Student: The target is a signal transduction histidine kinase dimerisation/phosphoacceptor domain-containing protein from Gluconobacter.

Target sequence: MPESSNSSPSVSATAPARRRSQDSGTFRHDLRNALAPALLCADILSTHSDEAVQQNAQTIIDALENALKLLKNSTSSR

Starting antibody Fv: VH: EVQLVESGGGLIQPGGSLRLSCVVSGFDFSNYFMSWIRQAPGKGLEWVSVIHEEENILYADSVKGRFTISRDSSQNTLYLQMNSLRAEDTAVYYCARNDGGLDAWGQGTLVTVSS VL: DIQMTQSPSPLSASVGDRVTITCQASQDVVFFLNWYQQKPGKAPKLLIHDADDLEAGVPSRFSGSGSGTDFTFTISSLQPEDIATYYCQQDRRHPHTFGGGTKVEIK

Predicted structure:
Amino acid sequence: MPESSNSSPSVSATAPARRRSQDSGTFRHDLRNALAPALLCADILSTHSDEAVQQNAQTIIDALENALKLLKNSTSSR
Amino acid sequence: EVQLVESGGGLIQPGGSLRLSCVVSGFDFSNYFMSWIRQAPGKGLEWVSVIHEEENILYADSVKGRFTISRDSSQNTLYLQMNSLRAEDTAVYYCARNDGGLDAWGQGTLVTVSS
Amino acid sequence: DIQMTQSPSPLSASVGDRVTITCQASQDVVFFLNWYQQKPGKAPKLLIHDADDLEAGVPSRFSGSGSGTDFTFTISSLQPEDIATYYCQQDRRHPHTFGGGTKVEIK
């Protein structure tokens, strides 16, 4: 992630919309949101009438959910 | 500012048809899953339909075959065509944007199906 | 379909009380669980997504926890403006089902 940091020291007193703990927290949030549409699309595909499409969709769902679990639990140190 | 505005609700007899519209502004809705959610008077929330692009569409079993979701990206408008309406379809209908949950909602439009 | 069961409903509490609402899914929804607030005559508002991620602008007295089938929504210190009905919703699998709602009242 090319997150160079939060913006330069700002003269604006605008309160931030939300607080992330670190730049790594912003990266995790952005990546989660980037993956979510793919998971939703795969879930729709899993209702397809073609069994081969259903099975491939399920494989994609499993992979995406595993990635999202790892991302959600990324604060685990060990 | 993200805004969603529903319209087209009203009083209709059973078996009738209505077309709901949801005009969006403040975002490019073509990149989002968009949903219709309904709420019968005094009751909870029920998912009705979702669309992504023009072809990724699902319906709740209770409306499948009777309702059609669609969109027109050039007019920033989401539609719900409701045919063969039943008393059980009486509800406030909301359109909503999917972005890590339903993070933006319209004000809702009331559909009353009564003899 | 995944059924979502909320409790308690209704709930009466005093200003300043800690309020806890639970949501139970009939199947594993991992962390794909959202919480909404709906005030009378208004559209629902998303407060929490992914079980514990607070939406921007939502006061820190609101929180969520849980995974799998058992989820908890907490208001650490109830305020008068928190009078509303609260809904959980799973979005792991279509149809994305909602809980029955918990109406929170000030006693």

Tutor: All structures and binding outcomes here are computed predictions, not measurements.

Student: Numbering each chain sequentially, what do light-chain F31S and A56I do?

Tutor: Predicted affinity falls, so the start remains the working design. Light-chain F31 lies against target L68, K69 and K72, whereas serine reaches only K72. Position 56 makes no stable contact either way, so the lost ring is the likelier cause.

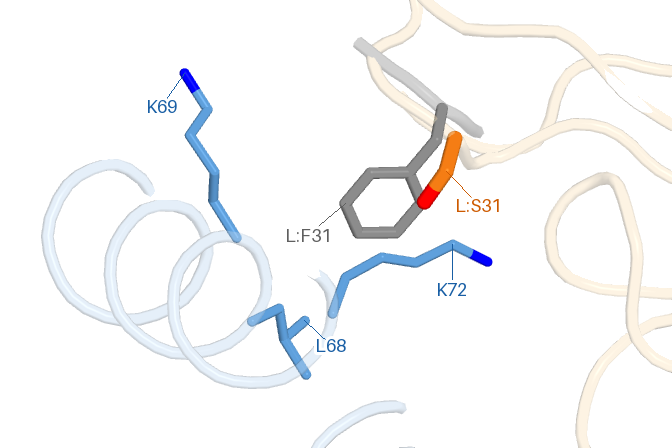
Light-chain F31S beside target L68, K69 and K72, with the old side chain gray, the new one orange and target residues blue. These views use one predicted model apiece and draw its polar contacts as dashes; only those that persist from model to model count as bonds in the text.

Student: What about heavy-chain E54D with light-chain H94Y?

Tutor: This mutant is a better predicted binder and becomes the working design. Light-chain H94 hydrogen-bonds to target D43, while tyrosine rests on L40 instead. The pose shifts, bringing heavy-chain H52 onto target P37 and heavy-chain N56 onto target L40, though some other packing goes. Heavy-chain 54 has no lasting contact before or after, so covering this nonpolar patch may explain the gain.

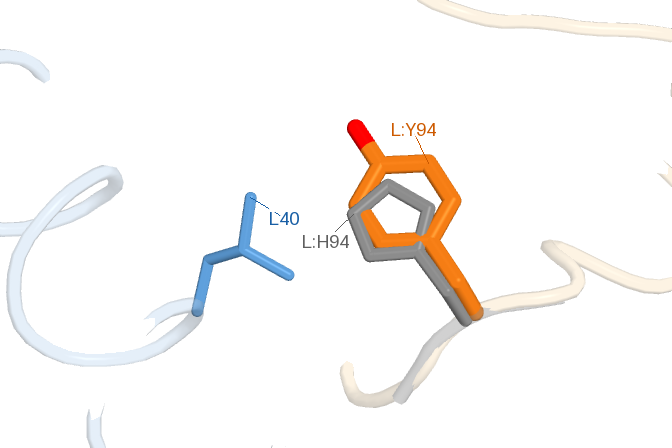
Light-chain H94Y near target L40, with the old binder laid onto the new pose.

Student: And light-chain R92K with R93Q?

Tutor: Predicted affinity falls sharply. Light-chain R92 forms salt bridges with target D43 and E65, and lysine keeps only the one to E65. Neutral glutamine at 93 gives up that position's bridge to D43. Leaving this acid without either partner is plausibly costly.

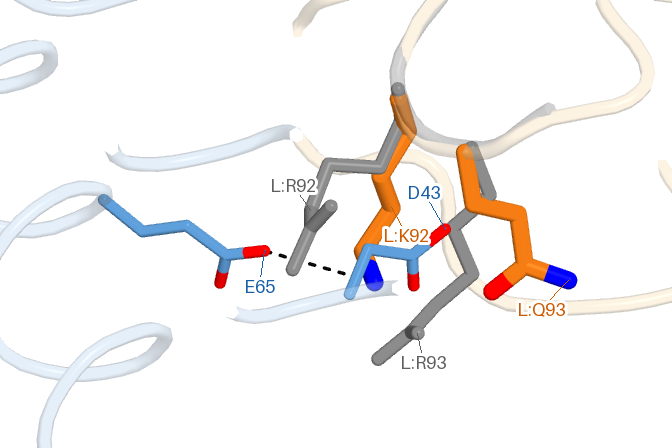
Light-chain R92K and R93Q near target D43 and E65, with the old binder laid onto the new pose.

Student: How do heavy-chain N56V and light-chain Y94R fare?

Tutor: The pair is computed to be unfavorable. Valine preserves the contact with target L40, but arginine leaves L40 for D43, I44 and T47. In the shifted pose, heavy-chain D99 loses packing and a backbone hydrogen bond with target H29. The new contacts apparently do not repay these losses.

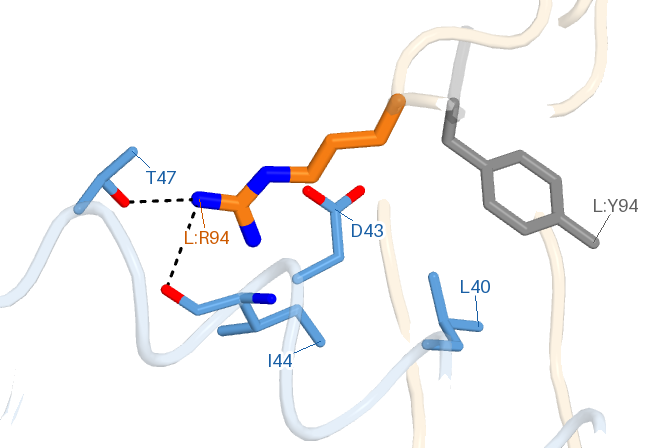
Light-chain Y94R with target L40, D43, I44 and T47.

Student: What happens with heavy-chain F33V and light-chain R93F?

Tutor: The mutant is far less likely to bind, by the model. Heavy-chain F33 covers target A36, P37 and L40, and the smaller valine holds none of them. Light-chain R93F also removes the salt bridge to target D43. Either loss could matter.

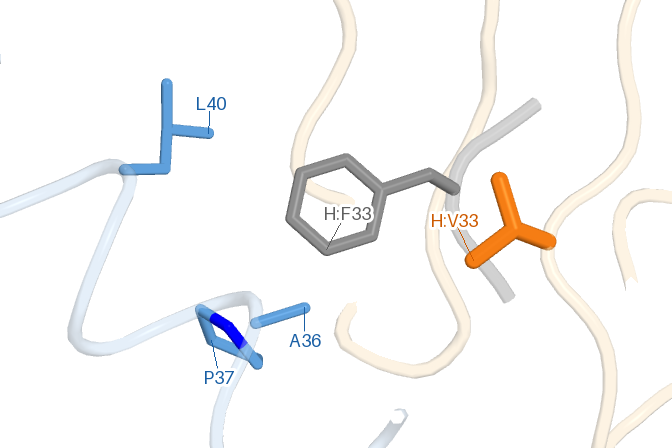
Heavy-chain F33V with target A36, P37 and L40.

Student: And light-chain F32L with R92L?

Tutor: Predicted affinity rises, and both mutations join the working design. Leucine at 32 retains the ring's contacts with target R32 and L68. Leucine at 92 gives up two salt bridges but lies against target L39 and E65, suggesting that charge is dispensable there. In the new pose, light-chain R93 bridges both target D43 and E65, light-chain D28 pairs with target K69, and heavy-chain L58 meets target D43 and I44. Neither mutation can be credited alone.

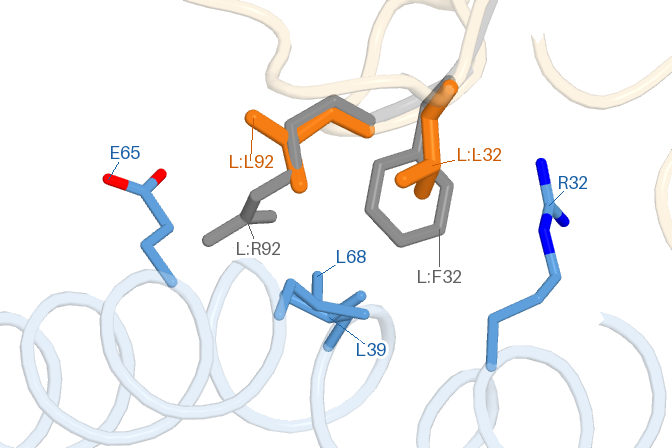
Light-chain R92L and F32L near target R32, L39, E65 and L68, with the old binder laid onto the new pose.

Student: What do heavy-chain S30F and F33I give?

Tutor: A much poorer predicted binder. Isoleucine only grazes target A36, where phenylalanine spans A36, P37 and L40, and the pose moves. Neither residue at 30 engages the target steadily. Like valine, isoleucine branches next to the backbone, which may fit this patch badly.

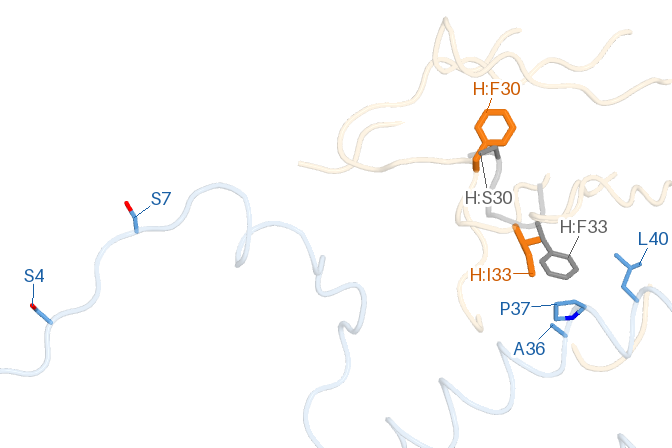
Heavy-chain F33I and S30F with target S4, S7, A36, P37 and L40.

Student: How about heavy-chain F33L with I57T?

Tutor: Predicted affinity is about level, so the working design stays. Leucine reaches target A36, P37 and L40 as phenylalanine does, suggesting that shape matters more than aromaticity. Position 57 just brushes target I44 with either side chain.

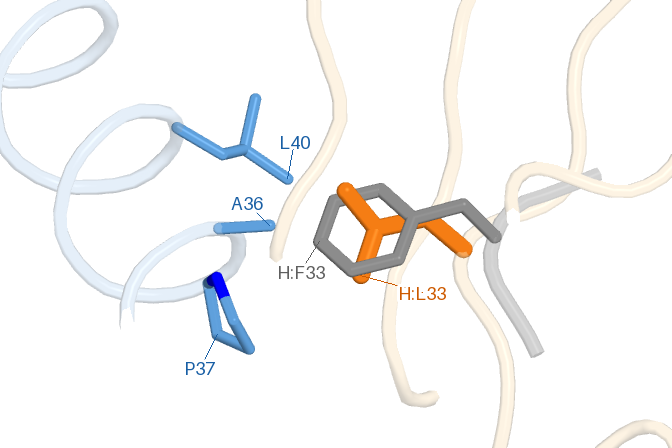
Heavy-chain F33L with target A36, P37 and L40.

Student: And light-chain D50S with R93F?

Tutor: Together they are computed to be strongly unfavorable. Serine keeps the backbone hydrogen bond with target R28 but loses aspartate's salt bridge to R32 and hydrogen bond to H29. Phenylalanine touches target I61 and E65 but cannot replace arginine's bridges to D43 and E65. Removing charge pairs at two sites probably explains the drop.

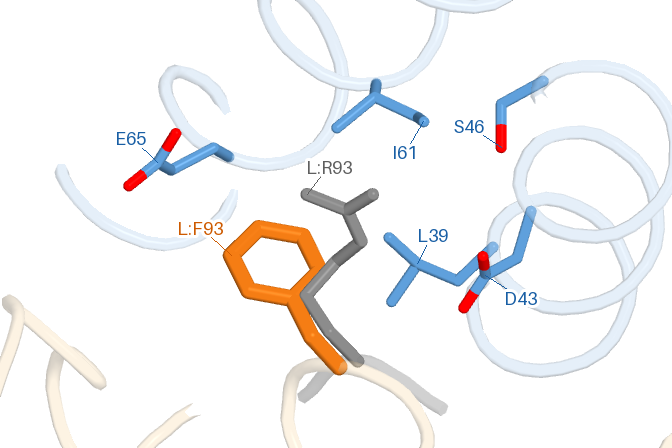
Light-chain R93F with target L39, D43, S46, I61 and E65.

Student: What comes of heavy-chain F33M with light-chain L32F?

Tutor: This mutant is less likely to bind, by the model. Methionine still covers target A36, P37 and L40, and the restored phenylalanine adds target L39. However, heavy-chain N56 leaves target L40, and light-chain F31 leaves target L68. These mixed changes do not clearly explain the result.

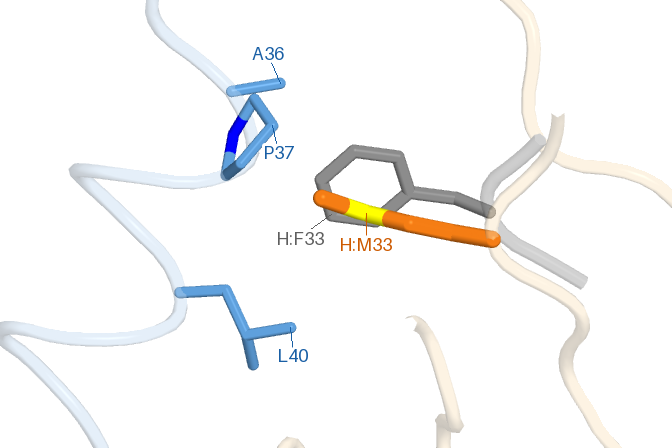
Heavy-chain F33M with target A36, P37 and L40.

Student: And light-chain H49F with L54I?

Tutor: The pair is computed to be roughly neutral and is not kept. At framework position 49, phenylalanine loses histidine's hydrogen bond to target H29 but still touches it, adding R18 and R20. Isoleucine turns a glancing contact with target R19 into packing and a hydrogen bond between backbones. More contacts need not raise predicted affinity.

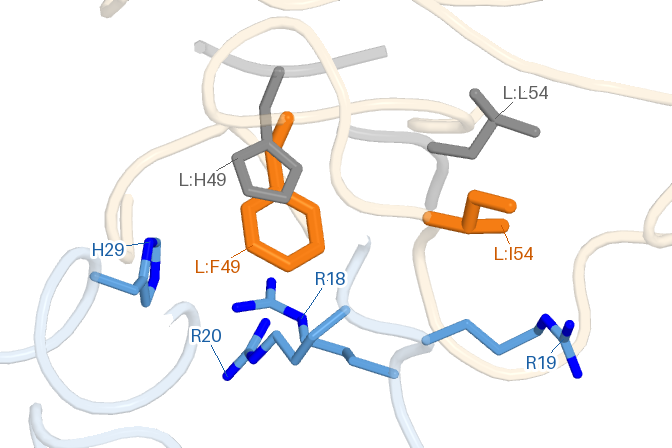
Light-chain H49F and L54I with target R18, R19, R20 and H29.

Student: What about heavy-chain D99K with light-chain L32F?

Tutor: Predicted affinity hardly moves, and the working design stands. Lysine loses aspartate's hydrogen bonds to target N33 but keeps the backbone bond with H29, perhaps explaining why charge reversal is tolerated. Phenylalanine again adds target L39, while light-chain F31 loses target L68.

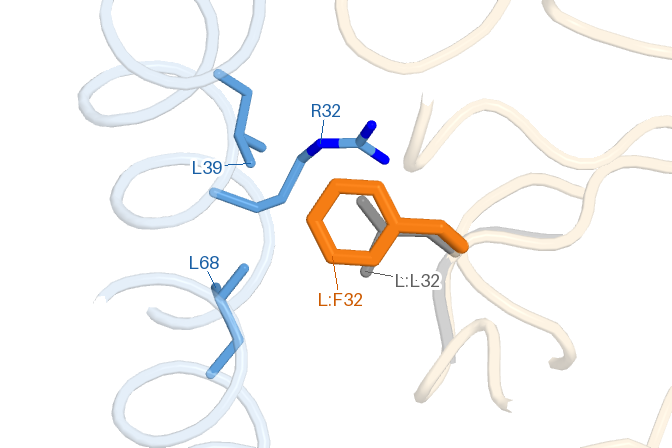
Light-chain L32F with target R32, L39 and L68.

Student: How do heavy-chain F33I and light-chain L92I fare?

Tutor: Predicted affinity falls steeply. Heavy-chain I33 again only skims target A36, and light-chain 92 trades target L39 and E65 for L68 as the pose changes. Both mutants containing F33I do badly, which points to it without clearing L92I.

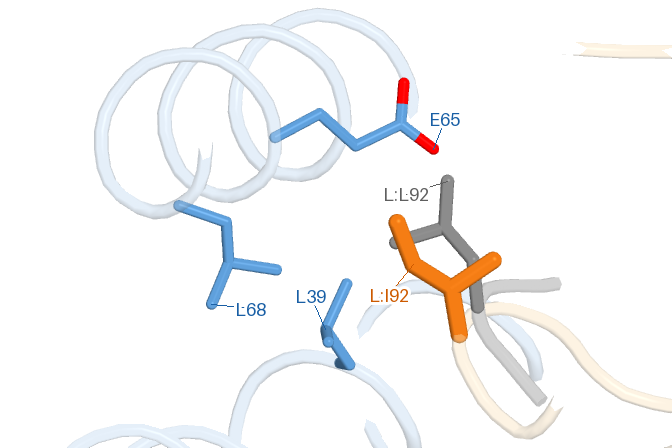
Light-chain L92I with target L39, E65 and L68.

Student: And light-chain L32D with Y94I?

Tutor: That is a poorer predicted binder. Aspartate leaves target L68 and forms a salt bridge with target R32, but light-chain D50 loses its own bridge to that arginine. Nonpolar contact thus seems sacrificed for no extra charge pair. Isoleucine keeps target L40 and the backbone hydrogen bond with D43, but lacks tyrosine's packing against D43.

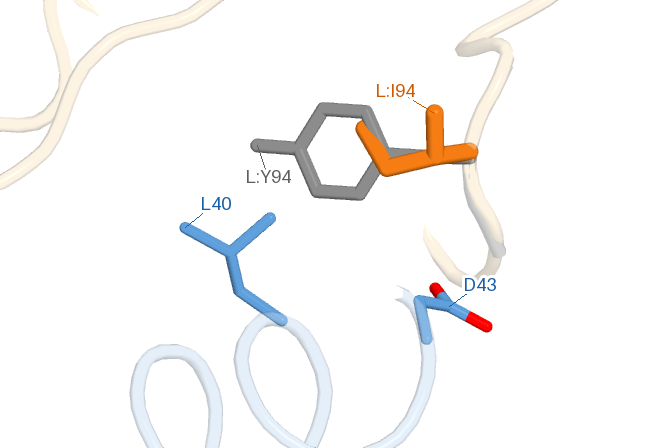
Light-chain Y94I with target L40 and D43.

Student: What do light-chain F31L and L54V do?

Tutor: They make binding less likely, by the model. Light-chain F31 contacts target R28, R32, L68, L71 and K72, and leucine retains only R28 and K72. Valine loses just a faint contact with target R19, so the missing ring probably matters more.

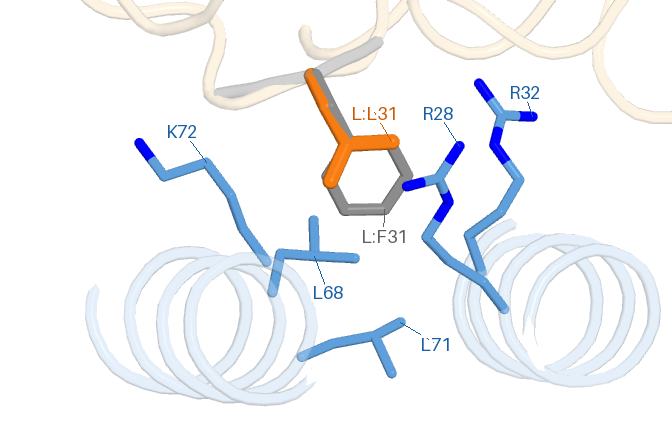
Light-chain F31L with target R28, R32, L68, L71 and K72.

Student: And heavy-chain F33M with D99N?

Tutor: The mutant is a comparable predicted binder and is not adopted. Methionine maintains contact with target A36, P37 and L40. Asparagine loses a backbone hydrogen bond with target N33 but still bonds to both N33 and H29, again suggesting that heavy-chain 99 needs no negative charge.

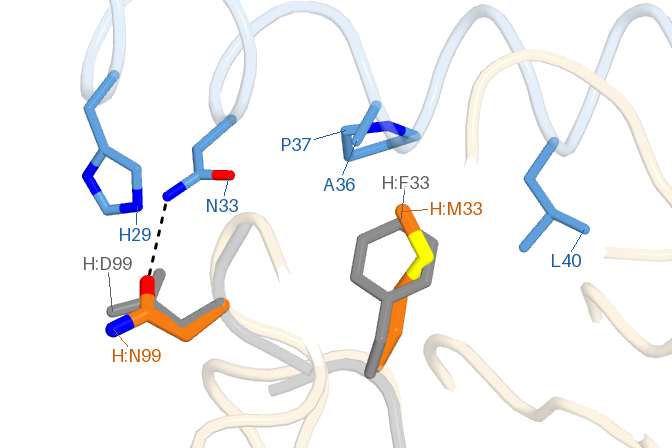
Heavy-chain F33M and D99N with target H29, N33, A36, P37 and L40.

Student: Which design is best overall?

Tutor: The one carrying heavy-chain E54D and light-chain F32L, R92L and H94Y. It is a far better predicted binder than the start, with a confidently modelled interface.

Its sequence: VH: EVQLVESGGGLIQPGGSLRLSCVVSGFDFSNYFMSWIRQAPGKGLEWVSVIHEDENILYADSVKGRFTISRDSSQNTLYLQMNSLRAEDTAVYYCARNDGGLDAWGQGTLVTVSS VL: DIQMTQSPSPLSASVGDRVTITCQASQDVVFLLNWYQQKPGKAPKLLIHDADDLEAGVPSRFSGSGSGTDFTFTISSLQPEDIATYYCQQDLRYPHTFGGGTKVEIK

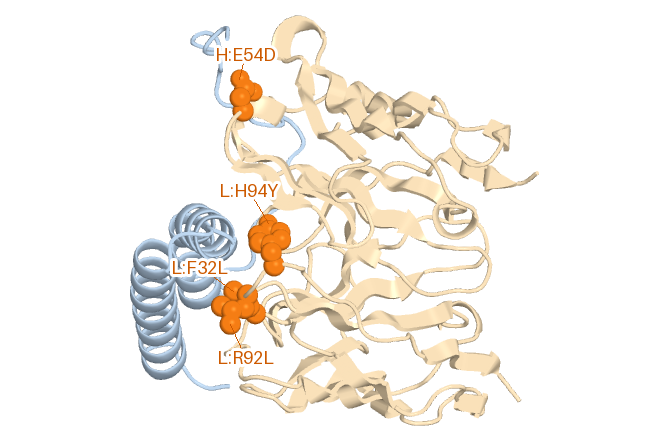
The final complex, with the target pale blue, the binder pale orange and side chains that differ from the start as orange spheres.

Student: What does this target want from a binder?

Tutor: The predictions favor nonpolar packing on its helices, flanked by matched charges, though paired mutations make each position's role an inference.

For packing, they favor phenylalanine at heavy-chain 33 over target A36, P37 and L40. Leucine appears tolerated there, and methionine gives mixed results. On the light chain, they favor phenylalanine at 31 against target L68, L71 and K72, leucines at 32 and 92 against target L68 and L39 respectively, and tyrosine at 94 against target L40. For charge, they favor light-chain D50 opposite target R32 and light-chain R93 opposite target D43 and E65.

They argue against valine or isoleucine at heavy-chain 33, shrinking light-chain F31, neutralizing light-chain D50 or R93, and placing aspartate at light-chain 32 or arginine at light-chain 94.